Student: The target is a DUF3489 domain-containing protein from Rhodobacterales.

Target sequence: MTQSSKPKTKKAQLIQMLNRKAGADVATISEKLGWQSHTTRAALTGLRKAGFEISAEKQGQGDPLSYRITAQPADAA

Starting antibody Fv, with heavy (HC) and light (LC) chains each numbered sequentially: VH: QVQLVQSGAEVKKPGASVKVSCKAFGYTFTGYAIHWVRQAPGQGLEWVGWISPRTGESNYAQKFQGRVTMTRDTSISTAYMELSRLRSDDTAVYYCARISVEALAMDIWGQGTMVTVSS VL: DIQMTQSPSSVSASVGDRVTIACRASESIVEDVNWYQQRPGKAPQLLIYAASRLQSGVPSRFSGSGSGTDFTLTINSLQPEDFATYYCQQNLFDPDTFGGGTKLEIK

A model of the two together, with the target as the first chain:
């Protein structure tokens, strides 16, 4: 089967990961996207600059911070 | 007819302040981040900072820290940039721009506000 | 700060020509390059985002490519309205930074 469109951008993939209920931590994002940790942190800041609200919360004691989108730009429509 | 309309040109003396407004039309103001970019005469583009109209959160390029304040009034769909302690090298056209959700880039720009700082 | 080095600073070309403009980042910015067109006396307008994605309403004669540090904007079959200044921009790292611009003039 032939794909008819370009793959999602790295930032679009990041948004998809952050829209999951569990969110994602920096290490998981970095591994999935092929990024260094500082690139991942920069991209999270970049989404905030684009109008996304992003929470960072531990899921349990000793767990890394999990990032999740709590509000998106351009409303929910 | 989505657009951003900015306040008119300003002439200021060194040491004064200027406040530029940017009013949104044709879209939900609180749904898009607003960035500010300036352009000195004959020069390129320089990023100043950004504000969330929804939350009021803002952040500025380090060279403007302490001199720039970005605010908004959601009741009139207007963003503001105030620059204080003006110097002659602050002479520039100041643009506001909206960030597209799809592009994550500046898709709609205001017409620009010329700020001239001269003694 | 990420330096965006844009070349050439100006180019003289004729209607119908193909023009390529280069932009180099001082370190990898992955695909986070946007391209803007600025006509004289006007605000910039978005052409290309994410290095290669065409903004809605932009003619298909514009294209972008690259990743990492090296990026290009290509304009096929120049039209009279394409004579303007072009800027690249990175928006991965704070602060956002722009290239120095490329002025495209009628020969």
């Amino acid at each position: 089967m032939t794909q008819s469109s370009k793959p999602k951008t790295k930032k679009a993939q990041l948004i998809q990961m952050l829209n999951r209920k569990a969110g994602a931590d920096v290490a998981t994002i970095s591994e999935k996207l092929g990024w260094q940790s500082h690139t991942t942190r920069a991209a999270l800041t970049g989404l905030r600059k684009a109008g996304f609200e992003i929470s960072a919360e531990k899921q349990g004691q000793g767990d890394p911070l999990s990032y999740r989108i709590t509000a998106q730009p351009a409303d929910a429509a | 007819q989505v657009q951003l309309v900015q306040s008119g040109a300003e002439v200021k003396k060194p040491g004064a302040s200027v406040k530029v407004s940017c009013k949104a039309f044709g879209y939900t103001f609180t749904g898009y981040a607003i960035h500010w970019v300036r352009q000195a005469p004959g020069q390129g583009l320089e990023w100043v900072g950004w504000i969330s109209p929804r939350t009021g959160e803002s952040n500025y390029a380090q060279k403007f820290q302490g001199r720039v304040t970005m605010t908004r009034d959601t009741s009139i769909s207007t963003a503001y940039m105030e620059l204080s302690r003006l110097r002659s090298d602050d002479t520039a056209v100041y643009y506001c721009a909206r960030i597209s959700v799809e592009a994550l880039a500046m898709d709609i720009w205001g017409q620009g506000t010329m700020v001239t700082v001269s003694s | 700060d990420i330096q965006m080095t844009q070349s050439p600073s100006s180019v003289s070309a004729s209607v119908g020509d193909r023009v390529t403009i280069a932009c180099r980042a001082s370190e990898s910015i992955v695909e986070d390059v946007n391209w803007y067109q600025q006509r004289p006396g006007k605000a910039p307008q978005l052409l290309i985002y994410a290095a290669s994605r065409l903004q809605s309403g932009v003619p298909s004669r514009f294209s972008g490519s690259g990743s990492g540090t090296d990026f290009t904007l290509t304009i096929n079959s120049l039209q009279p309205e394409d004579f303007a200044t072009y800027y690249c921009q990175q928006n991965l790292f704070d602060p956002d930074t722009f290239g120095g611009g490329t002025k495209l003039e009628i020969k």

Tutor: All structures here, and all verdicts on how a swap affects binding, are computed rather than measured.

Student: What does HC Arg54Gly, in CDR-H2, do?

Tutor: It is predicted to impair binding severely. In the starting design, HC Arg54 forms a salt bridge with target Glu53 and a hydrogen bond to the backbone of target Gln72. The variant cannot be placed reliably on the target, but glycine has no side chain to make either interaction, which probably explains the loss. The start remains the incumbent, the design to beat.

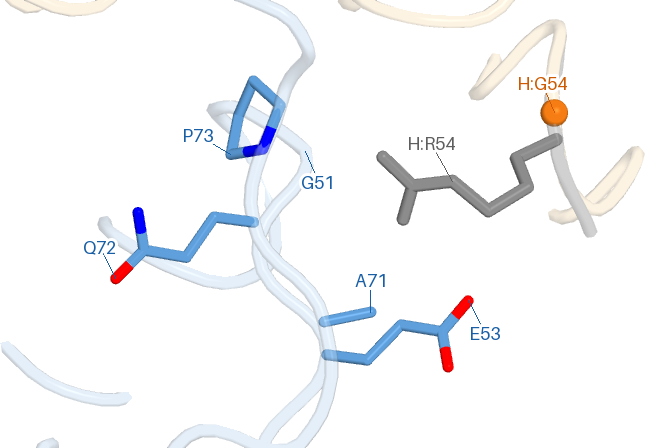
HC Arg54Gly near target Glu53 and Gln72, with the old side chain in gray, the new residue in orange and the target's residues in blue. In every panel, a dashed line is a polar contact in that particular model; the discussion ignores those that don't recur across predictions.

Student: And HC Tyr32Phe, in CDR-H1?

Tutor: It scores about level with the incumbent and is not kept. Tyrosine rests against target Ala74, while phenylalanine lies against target Asp75. The ring finds a neighbor either way, suggesting that the hydroxyl contributes little.

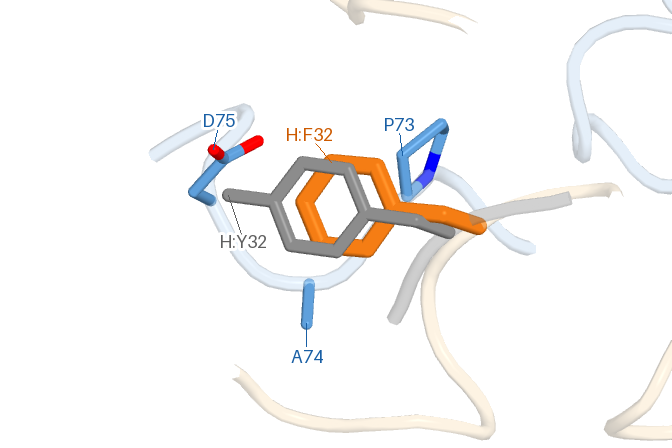
HC Tyr32Phe beside target Pro73, Ala74 and Asp75.

Student: How does LC Asn91His, in CDR-L3, fare?

Tutor: The calculation disfavors it, so asparagine stays. The backbone of LC Asn91 hydrogen-bonds to target Lys11. Histidine has the same backbone atoms, so that bond alone does not explain the result. Its larger ring may fit poorly, but there is no dependable structure of the variant to check.

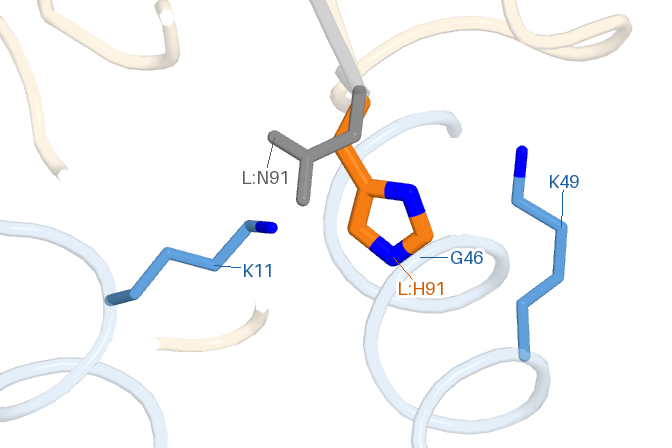
LC Asn91His with target Lys11, Gly46 and Lys49.

Student: What about LC Glu31Ala, in CDR-L1?

Tutor: That is a large predicted loss, and the incumbent stands. LC Glu31 lies along target Thr9 and Lys10 and hydrogen-bonds to the backbone of that lysine. The variant's binding mode is uncertain, but a methyl group cannot accept the bond and covers less surface. Removing a negative charge beside the target's lysines may add to the cost.

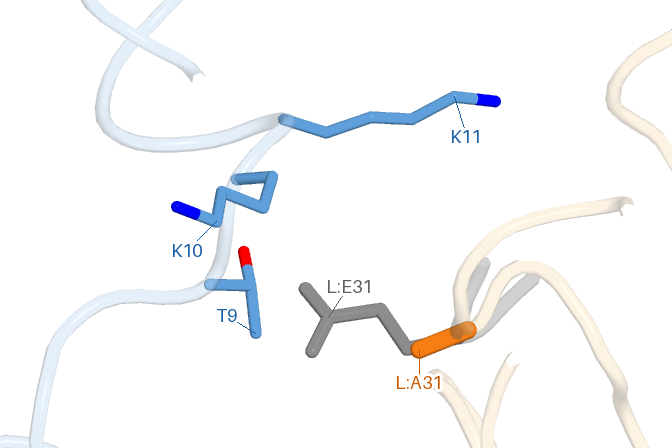
LC Glu31Ala alongside target Thr9, Lys10 and Lys11.

Student: Back in CDR-H2, what happens with HC Arg54Gln?

Tutor: It scores far below the incumbent and is dropped. Glutamine is fairly long and can donate hydrogen bonds, but it lacks the charge to form a salt bridge with target Glu53 and may not reach the backbone of target Gln72. No trustworthy complex emerges. Taken with the glycine result, this suggests that the position needs arginine's charge, its reach, or both.

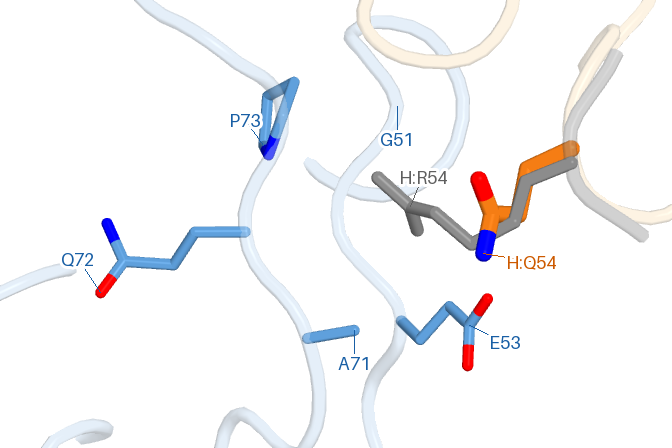
HC Arg54Gln with target Gly51, Glu53 and Gln72.

Student: Suppose two neighbors in that loop change together, as HC Arg54Asn/Thr55Tyr?

Tutor: The pair is predicted to bind much more weakly, and neither swap is kept. Asparagine gives up the salt bridge to target Glu53, while a bulky ring replaces a threonine that only grazes the same glutamate. Where the new side chains settle is unclear. Losing arginine could be enough, given the earlier steps, but the tyrosine's own effect cannot be separated out.

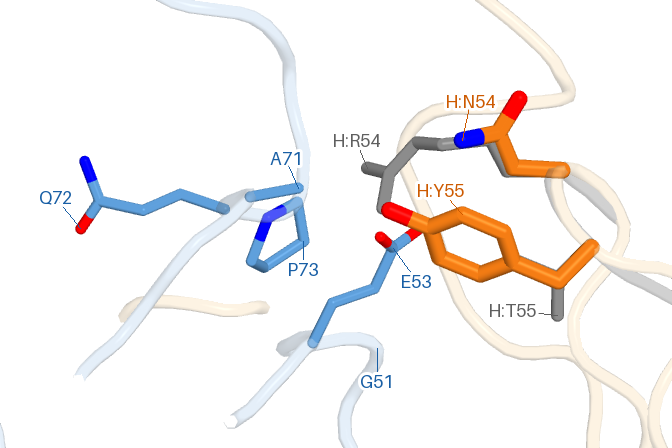
HC Arg54Asn/Thr55Tyr laid onto the earlier design's pose, near target Gly51, Glu53 and Gln72.

Student: What comes of HC Trp50Tyr/LC Phe93Asp, in CDR-H2 and CDR-L3?

Tutor: A predicted loss, so the start is still the incumbent. HC Trp50 presses against target Arg48 and Lys49, and LC Phe93 against target His38 and Ala42. Tyrosine offers those long side chains a smaller aromatic face, and aspartate puts a charge where a nonpolar ring meets the helix. Either could matter; the swaps come together, and the variant's geometry is unresolved.

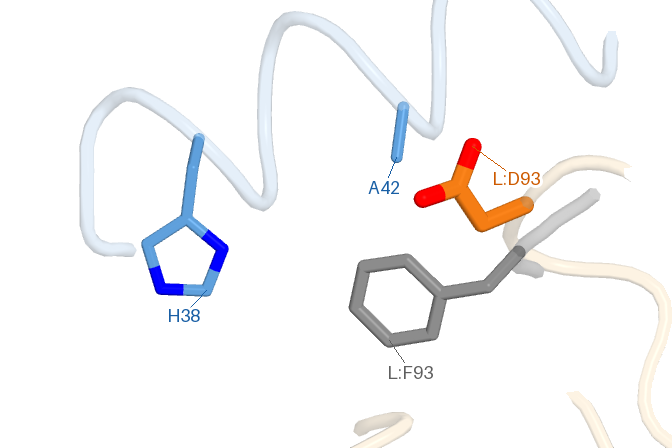
The LC Phe93Asp swap beside target His38 and Ala42.

Student: And LC Phe93Gly on its own?

Tutor: It is predicted to improve binding and becomes the incumbent. The ring's contacts with target His38 and Ala42 disappear, and the glycine backbone hydrogen-bonds to target Lys49. Next door, LC Asp94 shifts its packing from target Lys49 to Thr45, while HC Arg54 loses its bond to the backbone of target Gln72. Glycine plausibly gives the loop the room or flexibility to bring its backbone to the lysine. A side chain can touch the target without being the best occupant of its position.

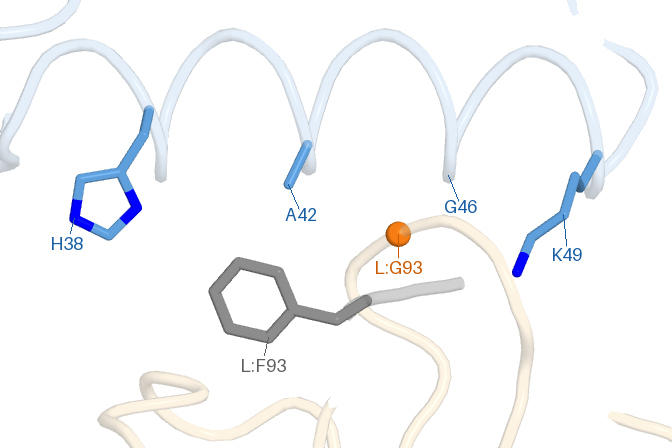
LC Phe93Gly with target His38, Ala42, Gly46 and Lys49.

Student: With that glycine in place, what does HC Ala33Leu/Leu104Gln do, in CDR-H1 and CDR-H3?

Tutor: It is strongly disfavored by the calculation and is set aside. In the incumbent, HC Ala33 touches target Ala50, and HC Leu104 nestles among target Lys11, Ala50 and Phe52. Leucine may be too large for the alanine's space, and glutamine too polar for a largely hydrophobic patch. Without a reliable model of the variant or either single swap, both remain guesses.

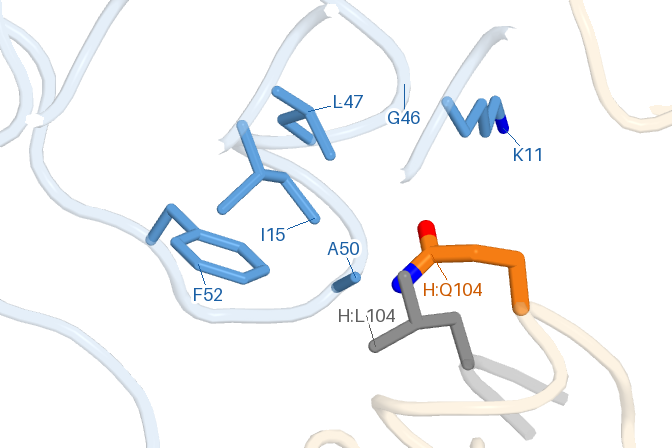
The HC Leu104Gln swap among target Lys11, Ile15, Leu47, Ala50 and Phe52.

Student: How about HC Ser52Asn, in CDR-H2?

Tutor: That brings a large predicted gain, and it joins LC Gly93 in the incumbent. Serine has no consistent contact with the target, whereas the longer asparagine just brushes target Gly51 and Glu53. On the other chain, LC Asp94 and LC Asp96 both gain packing against target Lys49. Such light local contacts hardly explain the size of the gain. The amide might steady its loop or adjust how the whole Fv sits.

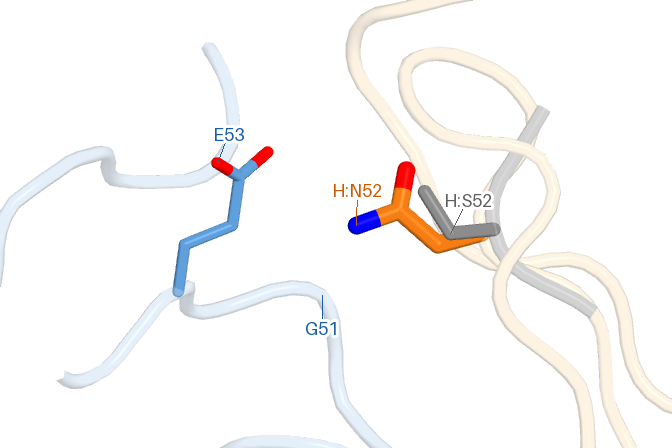
HC Ser52Asn near target Gly51 and Glu53.

Student: What is the verdict on HC Ala33Ser, in CDR-H1?

Tutor: Predicted binding is essentially unchanged, so alanine stays. Serine preserves the contact with target Ala50 and adds a hydrogen bond to the backbone of target Lys49. A hydroxyl must give up bonds to water on entering an interface, so the new bond may merely repay that cost.

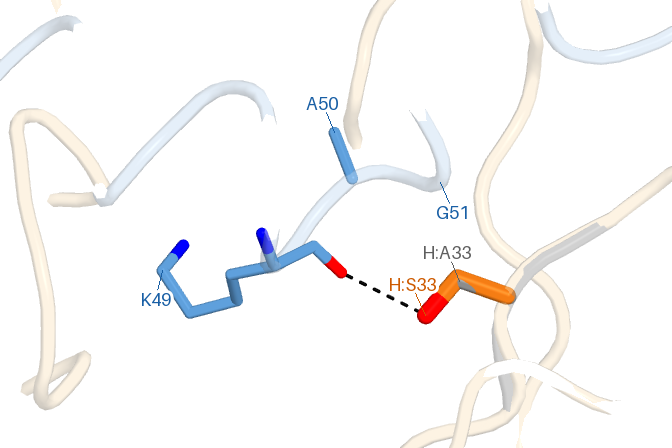
HC Ala33Ser beside target Lys49, Ala50 and Gly51.

Student: And LC Asp96Glu, in CDR-L3?

Tutor: It scores far below the incumbent and is not retained. Both acids lie against target Lys49 and form a salt bridge with it, so their own contacts do not explain the difference. However, LC Asp94 loses its packing on that lysine. The extra methylene may disturb a closely fitted arrangement, in which length matters as well as charge.

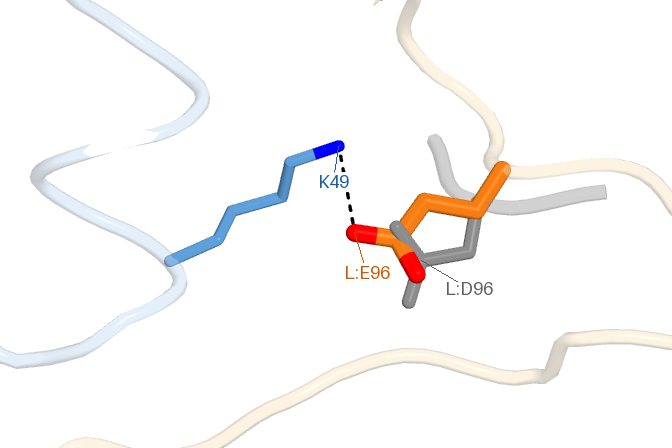
LC Asp96Glu with target Lys49.

Student: In the same loop, what about LC Leu92Tyr/Gly93Asn?

Tutor: This step is predicted to impair binding greatly, leaving the incumbent as it is. LC Leu92 covers target Ala42 and Ala43, and LC Gly93 makes the backbone bond to target Lys49. The variant has no convincing placement. Tyrosine may be too bulky against the helix, or asparagine may restrict the loop, but neither can be singled out.

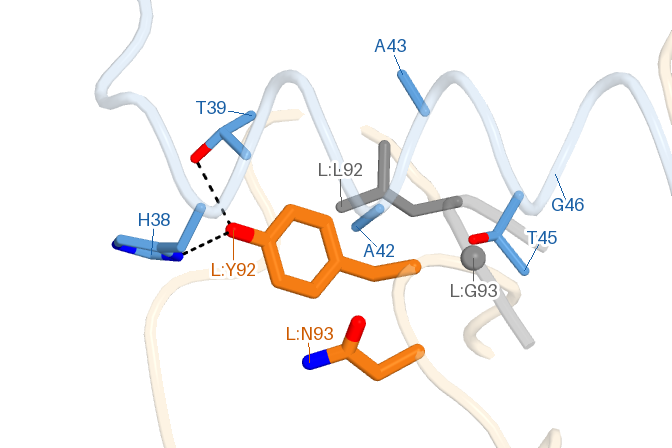
LC Leu92Tyr/Gly93Asn along target His38, Ala42, Ala43 and Gly46.

Student: What happens with HC Thr55Asn/LC Ile29Val, in CDR-H2 and CDR-L1?

Tutor: The variant is predicted to bind more tightly, and both swaps enter the incumbent. HC Thr55 by now leans on target Glu53; asparagine keeps that contact and adds a hydrogen bond, its amide being a good donor to a carboxylate. HC Arg54 also regains its bond to the backbone of target Gln72, and the LC Asn91 backbone gains one to target Lys49. Neither residue at LC position 29 makes a lasting target contact. The asparagine is the more visible explanation, but valine could act through loop shape, so the gain belongs to the pair.

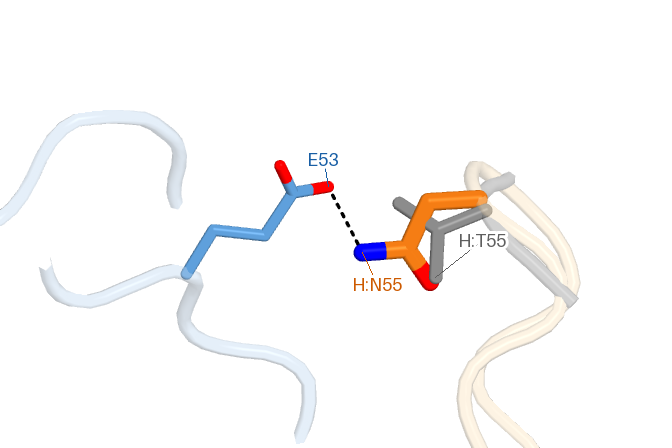
The HC Thr55Asn swap next to target Glu53.

Student: How does HC Ala33Ser/LC Gly93Phe compare on that background?

Tutor: It is a large predicted loss and is not adopted. HC Ser33 again touches target Ala50 and bonds to the backbone of target Lys49. LC Phe93 returns to target His38 and Ala42, but the backbone bonds from LC positions 91 and 93 to target Lys49 vanish, as does the contact of LC Val30 with target Lys10. LC Asp32 gains packing on target Lys11 and LC Asp94 a salt bridge with target Lys49, evidently without compensating. Since the serine alone is neutral and glycine beats phenylalanine in earlier steps, the ring is the likelier cause.

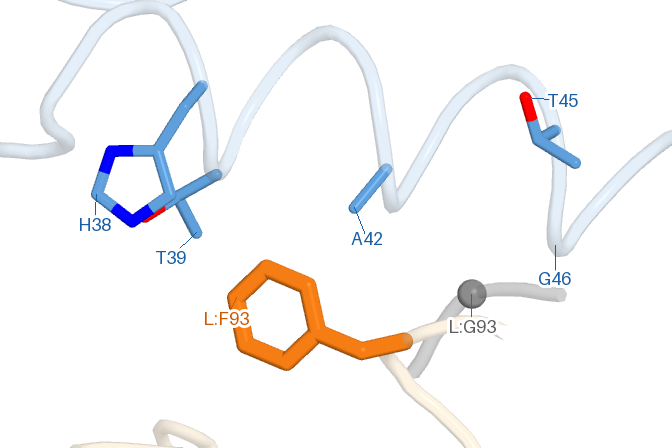
The LC Gly93Phe swap with target His38, Ala42, Thr45 and Gly46.

Student: Which design ranks highest overall?

Tutor: The one carrying HC Ser52Asn/Thr55Asn and LC Ile29Val/Phe93Gly. It scores far above the start, and its interface is modelled with confidence.

Its sequence: VH: QVQLVQSGAEVKKPGASVKVSCKAFGYTFTGYAIHWVRQAPGQGLEWVGWINPRNGESNYAQKFQGRVTMTRDTSISTAYMELSRLRSDDTAVYYCARISVEALAMDIWGQGTMVTVSS VL: DIQMTQSPSSVSASVGDRVTIACRASESVVEDVNWYQQRPGKAPQLLIYAASRLQSGVPSRFSGSGSGTDFTLTINSLQPEDFATYYCQQNLGDPDTFGGGTKLEIK

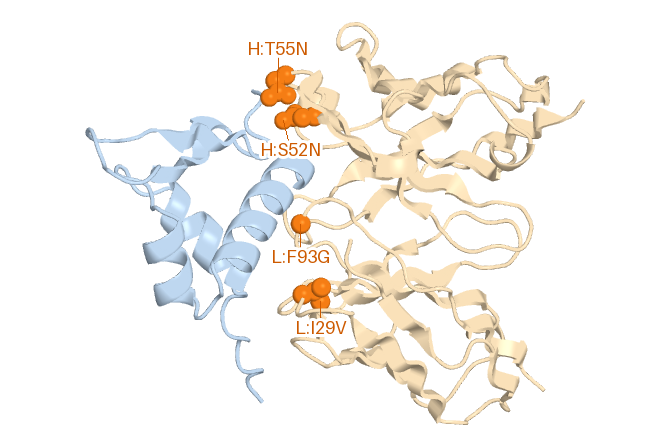
The whole final complex, with the target in pale blue, the binder in pale orange and the side chains that differ from the start as orange spheres.

Student: So what does this target want from a binder?

Tutor: The predictions favor a close fit around target Lys49: a short acid at LC 96, packing from HC His35, HC Trp50 and LC Asp94, and backbone bonds from LC Asn91 and a glycine at LC 93. Near target Glu53, they favor arginine at HC 54 and asparagine at HC 52, with asparagine at HC 55 supported only alongside LC Val29.

Target Thr9, Lys10 and Lys11 are met by the acids LC Glu31 and LC Asp32, though only the glutamate is tested. The best design also keeps nonpolar side chains at LC 92 and HC 104, and a small one at HC 33, where serine is tolerated. Either tyrosine or phenylalanine serves at HC 32.

The calculation argues against replacing HC Arg54, trimming LC Glu31, lengthening LC Asp96, or placing histidine at LC 91 or phenylalanine at LC 93. More bulk at HC 33 or LC 92, a smaller ring at HC 50 and a polar residue at HC 104 are also suspect, though each is seen only within a pair of swaps.